Researcher: The target is a KEOPS complex subunit from a Candidatus Jordarchaeia archaeon.

Target sequence: MVQIKASINIECQNQKQAEIITKSLTPDNKPLPENISIDMSFKGREVKIVVECICRIETFISTLDDILASICLTESLISLAER

Starting antibody Fv, numbered sequentially along each chain: VH: QVQLQESGPGLVKPSETLSLTCTVSGGSISFSNNRWGWIRQPPGKGLEWIGSISSGGITNYNPSLKSRVTISVDTSKNQFSLKMNSMTAADTAVYYCARLKVYYGGGYYYYRERFFDYWGQGTLVTVSS VL: QSALTQPPSVSGAPGQRVAISCTGSSANDWDSEYTHWYQQLPRTAPKLLIYGDDNRPSGVPDRFSGSQSGTSASLVITGLQPEDEADYFCQSYDIVLTSAVFGTGTKVTVL

Modelled complex:
Amino acid sequence: MVQIKASINIECQNQKQAEIITKSLTPDNKPLPENISIDMSFKGREVKIVVECICRIETFISTLDDILASICLTESLISLAER
Amino acid sequence: QVQLQESGPGLVKPSETLSLTCTVSGGSISFSNNRWGWIRQPPGKGLEWIGSISSGGITNYNPSLKSRVTISVDTSKNQFSLKMNSMTAADTAVYYCARLKVYYGGGYYYYRERFFDYWGQGTLVTVSS
Amino acid sequence: QSALTQPPSVSGAPGQRVAISCTGSSANDWDSEYTHWYQQLPRTAPKLLIYGDDNRPSGVPDRFSGSQSGTSASLVITGLQPEDEADYFCQSYDIVLTSAVFGTGTKVTVL
């Protein structure tokens, strides 16, 4: 196993969207495992996500997929509320 | 109550490697979602974070020290360790181990807290010929 | 790369109010949410004083308080006591560098 780190930058349509996405995401109903770390912040229209793990690459990819799926859901909810 | 104690040599020759161990008592190093850190303080100066390690092995290092620092954890001995290569006189300092508490306020990634709630007594390491 | 700037020293008479600023660097423009504070009495290890901007651990007197606005934070000591003479350090976390970052330190002198 290796230590893996990824930084994800997401440019939102506006600052409010970036703020909502960043402040609404949570660990999935459980504490994070000891071998995984996730941090999020925003500035302006940008959301920054930093994910670190000691894990197999497949586990890391699954973790990223869960985060991105949550962001997609949140963006969809924002779009619905704007209608 | 969690207690931390540094151990290791107080004197290191220039160009040699510092090796320190922190022994944790009153709690398990692997029990919670905590991290374990090393901080140093040159005499009469401020605090400098060296790095940290989680019980799962995630390491983070001060970028200015990263090339010569290794932090490791031994959960079976309830200890974590610091190795720092290529020591110079500028590395003379009191070295502290500390518990880094990691907490997500309300369960959200944005509302995170990372602070040092328990500290060892510190050990002076002098680098001299 | 990032450093938190504190005044080198502040002073006050017993009973007075002192405040210590802690200012983030513009190079760390990703919002750090929380500032923590440590008290270091002479010849001792640092001790957690305030965490999460304004929370006091058990045993810390309520004359110590903290606040944060933007990239700046303050530690306020009201009713200054002789035993408050110490060095005080702020600390935050830089998400970009995945690093704990300490302030430069402030010596409080009780006159």

Modeller: All structures and binding effects here are computed, not measured.

Researcher: What does heavy p.Ser54Lys do in CDR-H2?

Modeller: The predicted effect is positive. Serine only grazes target Glu34, whereas lysine hydrogen-bonds to the backbone of target Ile36. Its length probably lets the amino group reach a carbonyl that serine cannot. This candidate becomes the baseline.

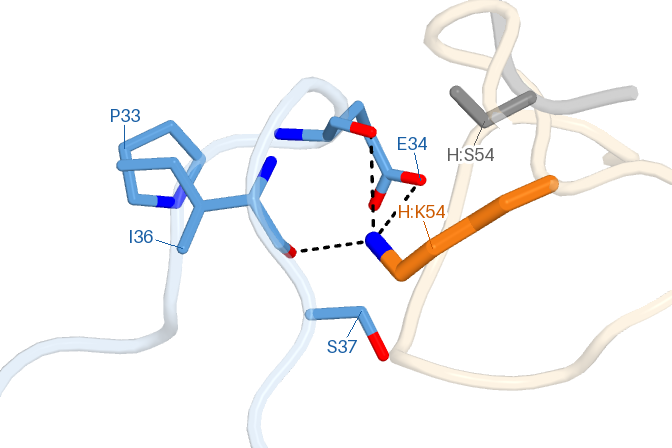
Heavy p.Ser54Lys near target Glu34 and Ile36, with the old side chain gray, the new one orange and target residues blue. Dashes in these pictures mark polar contacts in a single prediction; only those that persist from model to model count as bonds in the text.

Researcher: And heavy p.Tyr109Phe in CDR-H3, with light p.Leu97Ile in CDR-L3?

Modeller: Predicted binding is reduced, so the baseline stands. Tyrosine lies against target Leu32, Ile38 and Met40; phenylalanine keeps only Met40 and adds Ser24. Light 97 has no lasting target contact either way. Lost hydrophobic packing may contribute, but the mutations cannot be separated.

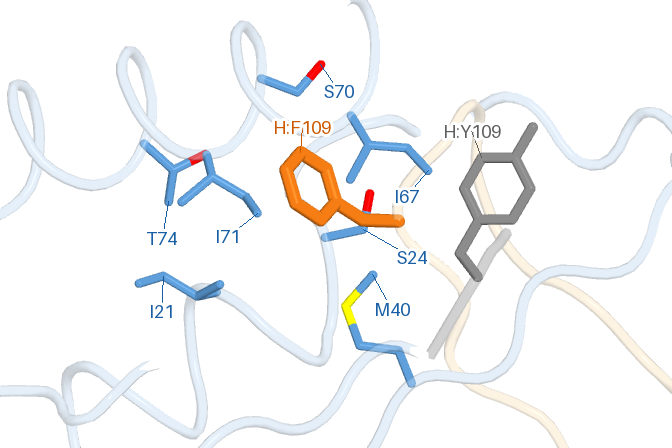
Heavy p.Tyr109Phe near target Ser24 and Met40.

Researcher: What about heavy p.Tyr109Gln with light p.Ile95Trp in CDR-L3?

Modeller: Predicted binding is essentially unchanged, and neither mutation is kept. Glutamine gives up the tyrosine's contacts. Tryptophan retains isoleucine's contacts with target Asp39, Met40, Lys48 and Val50, and adds Ser41. The pose shifts, and heavy Lys54 loses its bond to target Ile36 while light Asp29 gains one to target Lys43. Gains and losses may cancel.

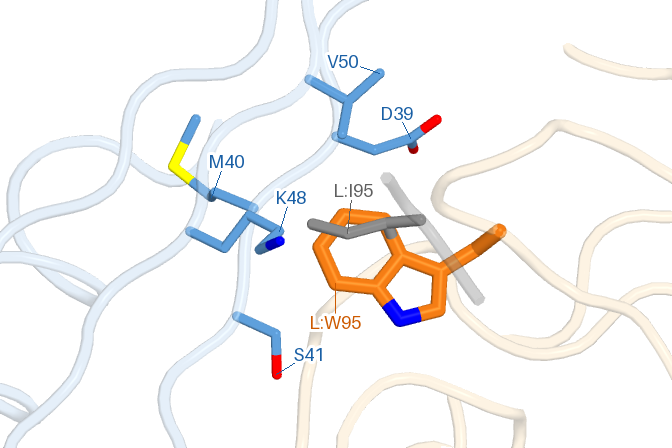
Light p.Ile95Trp near target Asp39, Met40, Ser41, Lys48 and Val50.

Researcher: How does light p.Tyr93His fare in CDR-L3?

Modeller: The modelled interface deteriorates sharply, leaving no reliable placement for the antibody. The tyrosine has no persistent target contact, so contacts do not explain this. It may support the surrounding loops in a way the smaller, more polar histidine cannot.

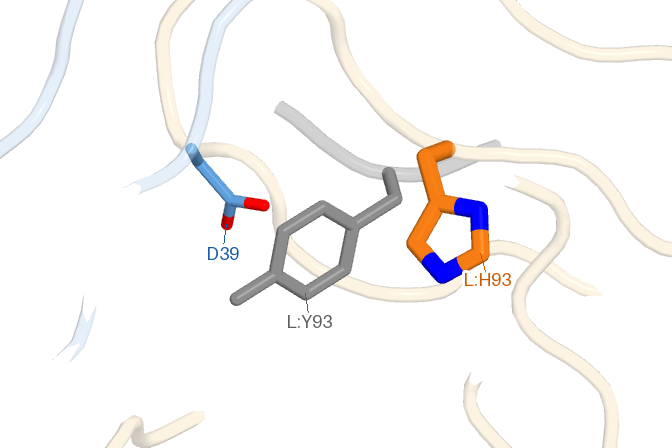
Light p.Tyr93His near target Asp39.

Researcher: And light p.Tyr93Met?

Modeller: The predicted effect is negative. Neither residue steadily touches the target, and heavy Lys54 even gains a bond to the backbone of target Pro33. A flexible methionine may be a poorer internal support than tyrosine's ring, so the baseline keeps Tyr93.

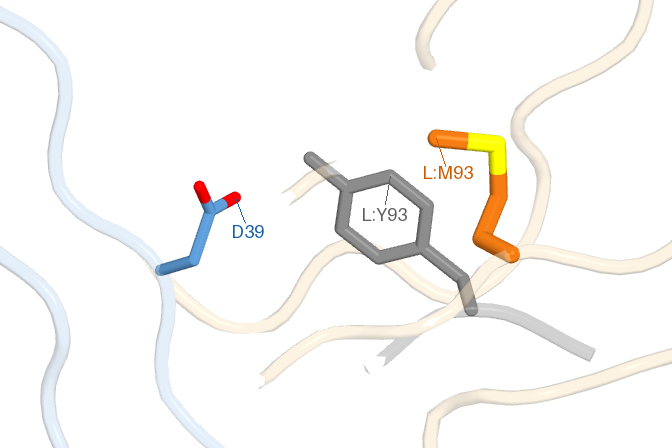
Light p.Tyr93Met near target Asp39.

Researcher: What happens with heavy p.Ile58Asp in CDR-H2 and light p.Tyr34Met in CDR-L1?

Modeller: Predicted binding is greatly reduced, and both are dropped. Heavy Ile58 nestles against target Asn35, Ile36, Ser37, Glu52 and Ile54, while light Tyr34 makes no lasting contact. The candidate has no dependable pose. Aspartate would remove hydrophobic surface and put negative charge near target Glu52, though the light mutation could also matter.

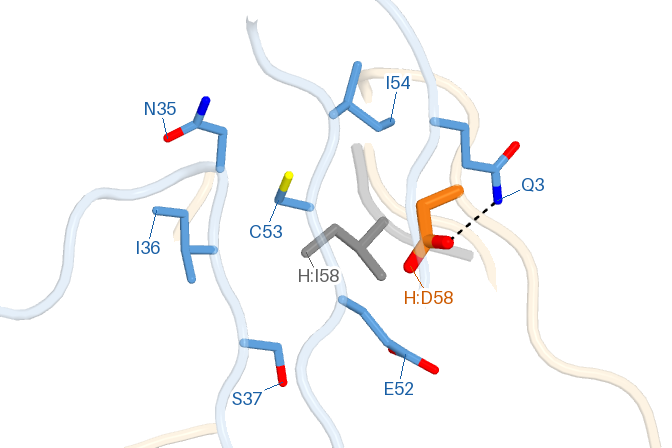
Heavy p.Ile58Asp near target Asn35, Ser37, Glu52 and Ile54.

Researcher: What about heavy p.Ile58Tyr alone?

Modeller: The predicted effect is strongly negative, with the binding arrangement again uncertain. Tyrosine offers plenty of nonpolar surface, so this site probably depends on isoleucine's compact, branched shape too. Ile58 stays.

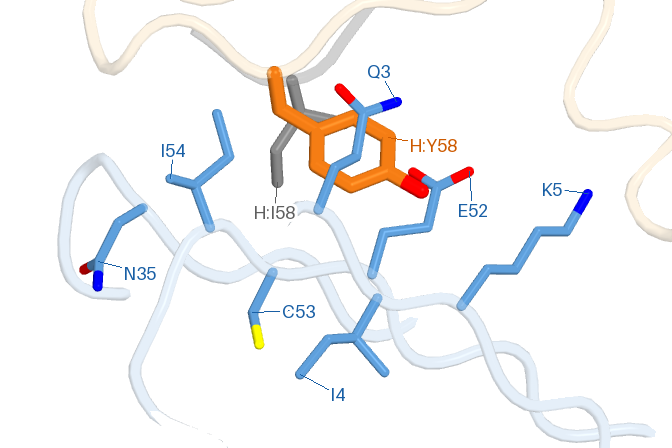
Heavy p.Ile58Tyr near target Gln3, Asn35, Glu52 and Ile54.

Researcher: How does heavy p.Lys54Arg compare with the baseline?

Modeller: The modelled interface deteriorates. Arginine keeps the hydrogen bond to the backbone of target Ile36 and adds contact with Glu34, so the contacts do not explain the decline. Its broad guanidinium group may fit less comfortably than lysine's small tip.

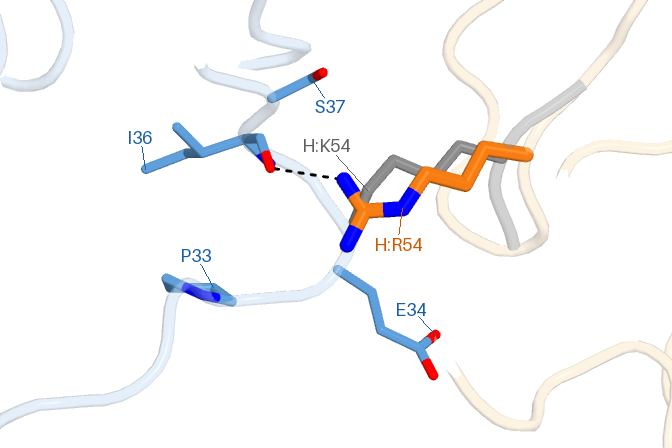
Heavy p.Lys54Arg near target Glu34 and Ile36.

Researcher: And heavy p.Lys54Gly?

Modeller: Predicted binding is reduced. Without a side chain, this position loses the bond to target Ile36 and makes no steady contact in its place.

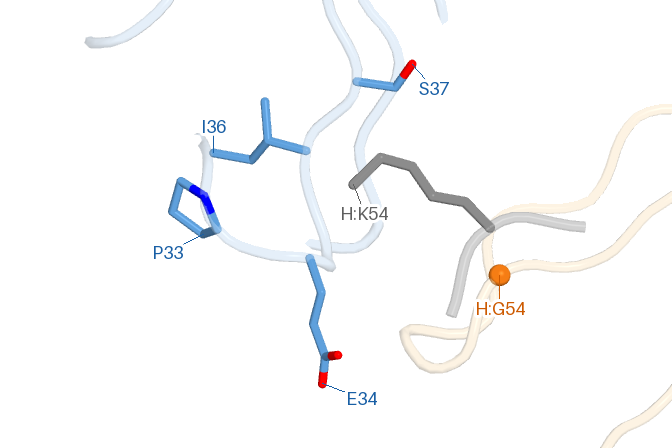
Heavy p.Lys54Gly near target Pro33, Glu34 and Ile36.

Researcher: What of heavy p.Asn60Asp in CDR-H2 with heavy p.Tyr110Ala in CDR-H3?

Modeller: The pair has a negative predicted effect and is not kept. Asn60 hydrogen-bonds to target Glu52, and Tyr110 rests against target Thr22, Lys23 and Phe42. No trustworthy pose emerges for the candidate. Aspartate would replace a hydrogen-bond donor with a charge that repels glutamate, and alanine removes the ring; either could be responsible.

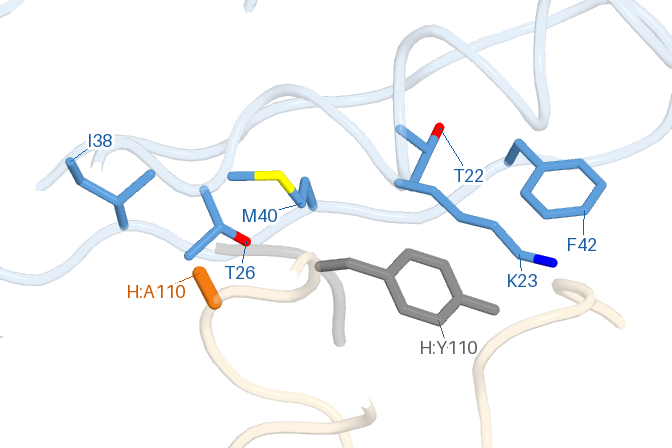
Heavy p.Tyr110Ala near target Thr22, Lys23 and Phe42.

Researcher: What does heavy p.Lys54Phe give?

Modeller: Here the modelled interface deteriorates. Phenylalanine leans on target Ser37, but its ring cannot donate the hydrogen bond to Ile36. The new packing apparently does not compensate, and Lys54 remains.

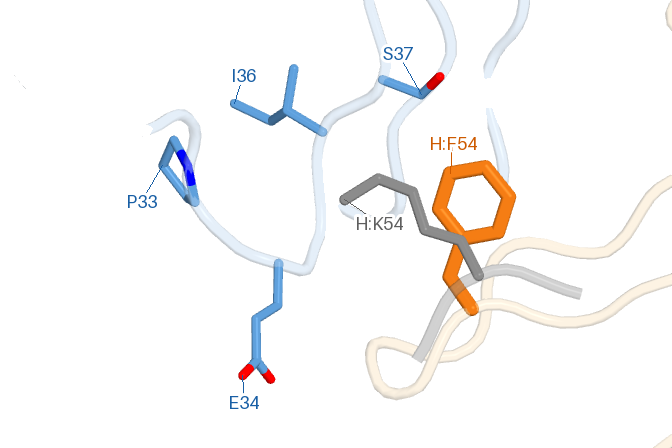
Heavy p.Lys54Phe near target Ile36 and Ser37.

Researcher: And heavy p.Ser32Gly in CDR-H1 with heavy p.Lys54Ser?

Modeller: Predicted binding is reduced, leaving the baseline as it is. Position 32 loses a faint contact with target Glu34, and position 54 trades its bond to target Ile36 for a brush against Glu34. This agrees with lysine's earlier advantage over serine, but glycine's share is unknown.

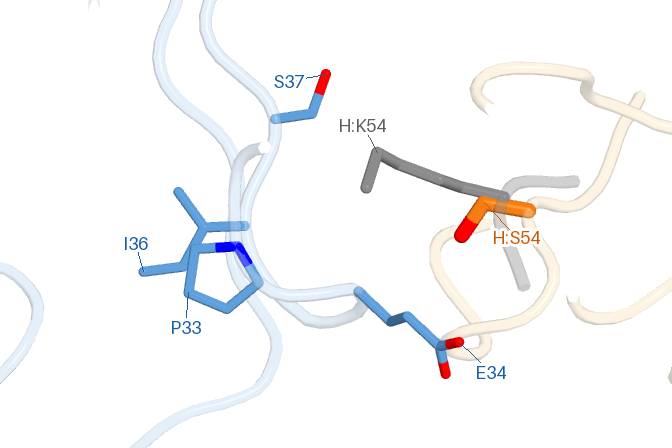
Heavy p.Lys54Ser near target Glu34 and Ile36.

Researcher: What about heavy p.Ser55Met and p.Ile58Asn, both in CDR-H2?

Modeller: The modelled interface deteriorates severely, and the antibody cannot be placed with confidence. Methionine lacks the hydroxyl that bonds Ser55 to target Glu34, and polar asparagine is a poor stand-in for Ile58's packing. Either may contribute, and both are discarded.

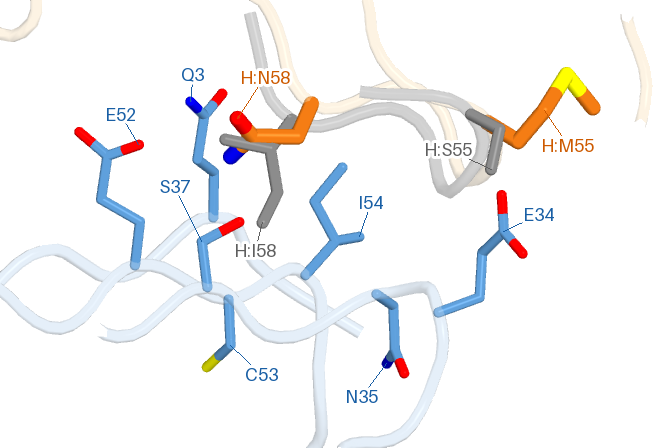
Heavy p.Ser55Met and p.Ile58Asn near target Glu34, Asn35, Glu52 and Ile54.

Researcher: How do heavy p.Tyr110Asn and p.Arg112Ser fare in CDR-H3?

Modeller: Predicted binding is improved, making this the new baseline. Position 110 leaves target Thr22, Lys23 and Phe42 for Ser41. Arg112 has no stable contact, but Ser112 sits against target Asp39 and hydrogen-bonds to the Met40 backbone through both its own backbone and its side chain. A small residue plausibly lets the loop approach this strand closely enough to pair with it.

The pose also shifts. Heavy Tyr109 leaves target Leu32, Ile38 and Met40, heavy Tyr104 meets target Thr26, and heavy Asn33 and Lys54 bond to the backbone of target Leu32 and Pro33, respectively. The credit belongs to the pair.

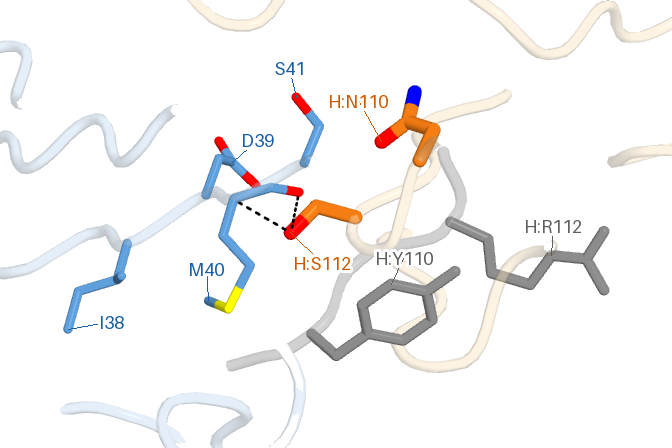
Heavy p.Tyr110Asn and p.Arg112Ser near target Asp39, Met40 and Ser41, with the old binder laid onto the new pose.

Researcher: And heavy p.Val102Tyr with p.Tyr108Leu, also in CDR-H3?

Modeller: Predicted binding is much reduced, so neither is adopted. Position 102 skims target Asp39, and as tyrosine also Ile38. Tyr108 brushes target Gln15, Glu19 and Phe42, leucine only Glu19. Elsewhere, heavy Asn33 loses its bond to target Leu32, and heavy Tyr104 loses target Pro27. With such slight direct contacts, a disturbed loop shape is a plausible cause.

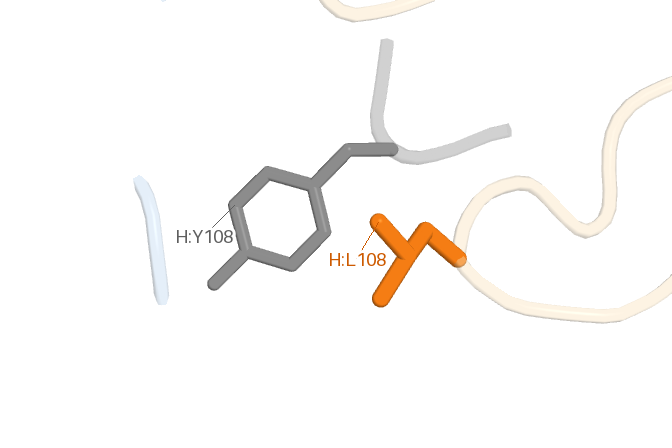
Heavy p.Tyr108Leu, with the old binder laid onto the new pose and no target residue close enough to be drawn.

Researcher: What about heavy p.Phe31Gly in CDR-H1 with heavy p.Tyr109Gly in CDR-H3?

Modeller: The modelled interface improves, and both are kept. Phe31 rests on target Glu34, whereas Gly31 hydrogen-bonds to it through the backbone. Tyr109, by now against target Lys43, gives way to a glycine that just reaches Phe42, and heavy Tyr111 gains packing against that phenylalanine. Removing the rings may let both loops settle closer, though neither mutation is isolated.

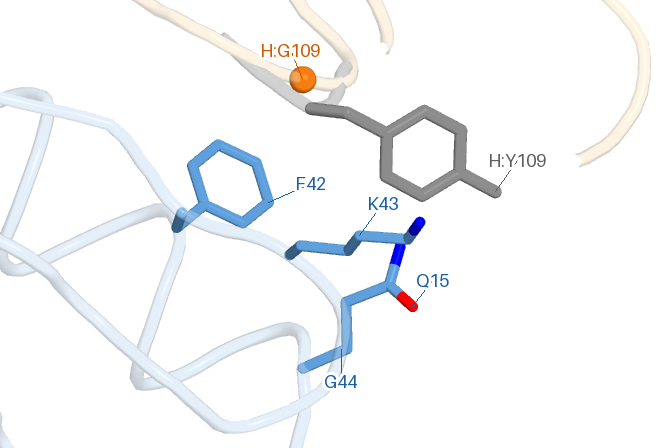
Heavy p.Tyr109Gly near target Phe42 and Lys43.

Researcher: Which candidate is best overall?

Modeller: That last one, carrying heavy p.Phe31Gly, p.Ser54Lys, p.Tyr109Gly, p.Tyr110Asn and p.Arg112Ser. Its predicted binding is greatly improved over the start, and its interface is confidently modelled.

Final sequence: VH: QVQLQESGPGLVKPSETLSLTCTVSGGSISGSNNRWGWIRQPPGKGLEWIGSIKSGGITNYNPSLKSRVTISVDTSKNQFSLKMNSMTAADTAVYYCARLKVYYGGGYGNYSERFFDYWGQGTLVTVSS VL: QSALTQPPSVSGAPGQRVAISCTGSSANDWDSEYTHWYQQLPRTAPKLLIYGDDNRPSGVPDRFSGSQSGTSASLVITGLQPEDEADYFCQSYDIVLTSAVFGTGTKVTVL

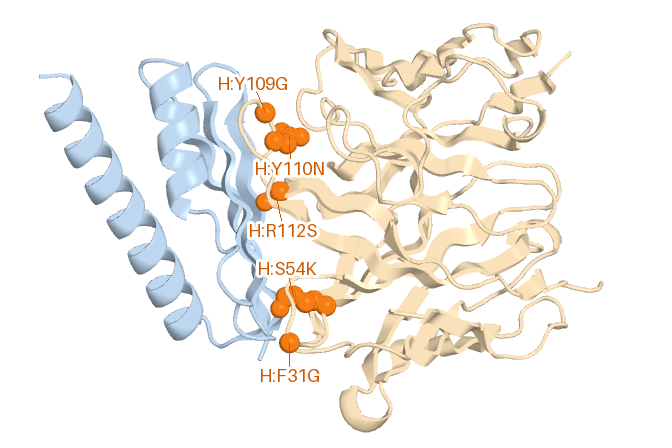
The whole final complex, with the target pale blue, the binder pale orange and side chains that differ from the start as orange spheres.

Researcher: What does this target want from a binder?

Modeller: The predictions favor hydrogen bonds to its exposed backbone. Heavy Lys54 reaches target Pro33, Glu34 and Ile36, and heavy Ser112 pairs with target Met40. Compact, hydrophobic heavy Ile58 fits between target Asn35 and Ile54. Heavy Ser55, Arg35, Asn60 and Arg114 offer donors or positive charge to target Glu34, Glu52 and Asp39.

Heavy Tyr104 and Tyr111 supply aromatic packing around target Pro27 and Phe42, while light Trp30 and Ile95 flank target Lys48. The glycines at heavy 31 and 109 are favored as a pair, as are heavy Asn110 and Ser112.

The predictions argue against replacing heavy Lys54, even with arginine, or heavy Ile58 with an aromatic residue. Polar or acidic residues at heavy 58 and 60 look risky, although they appear only in paired mutations. Light Tyr93 is worth keeping even without a steady target contact.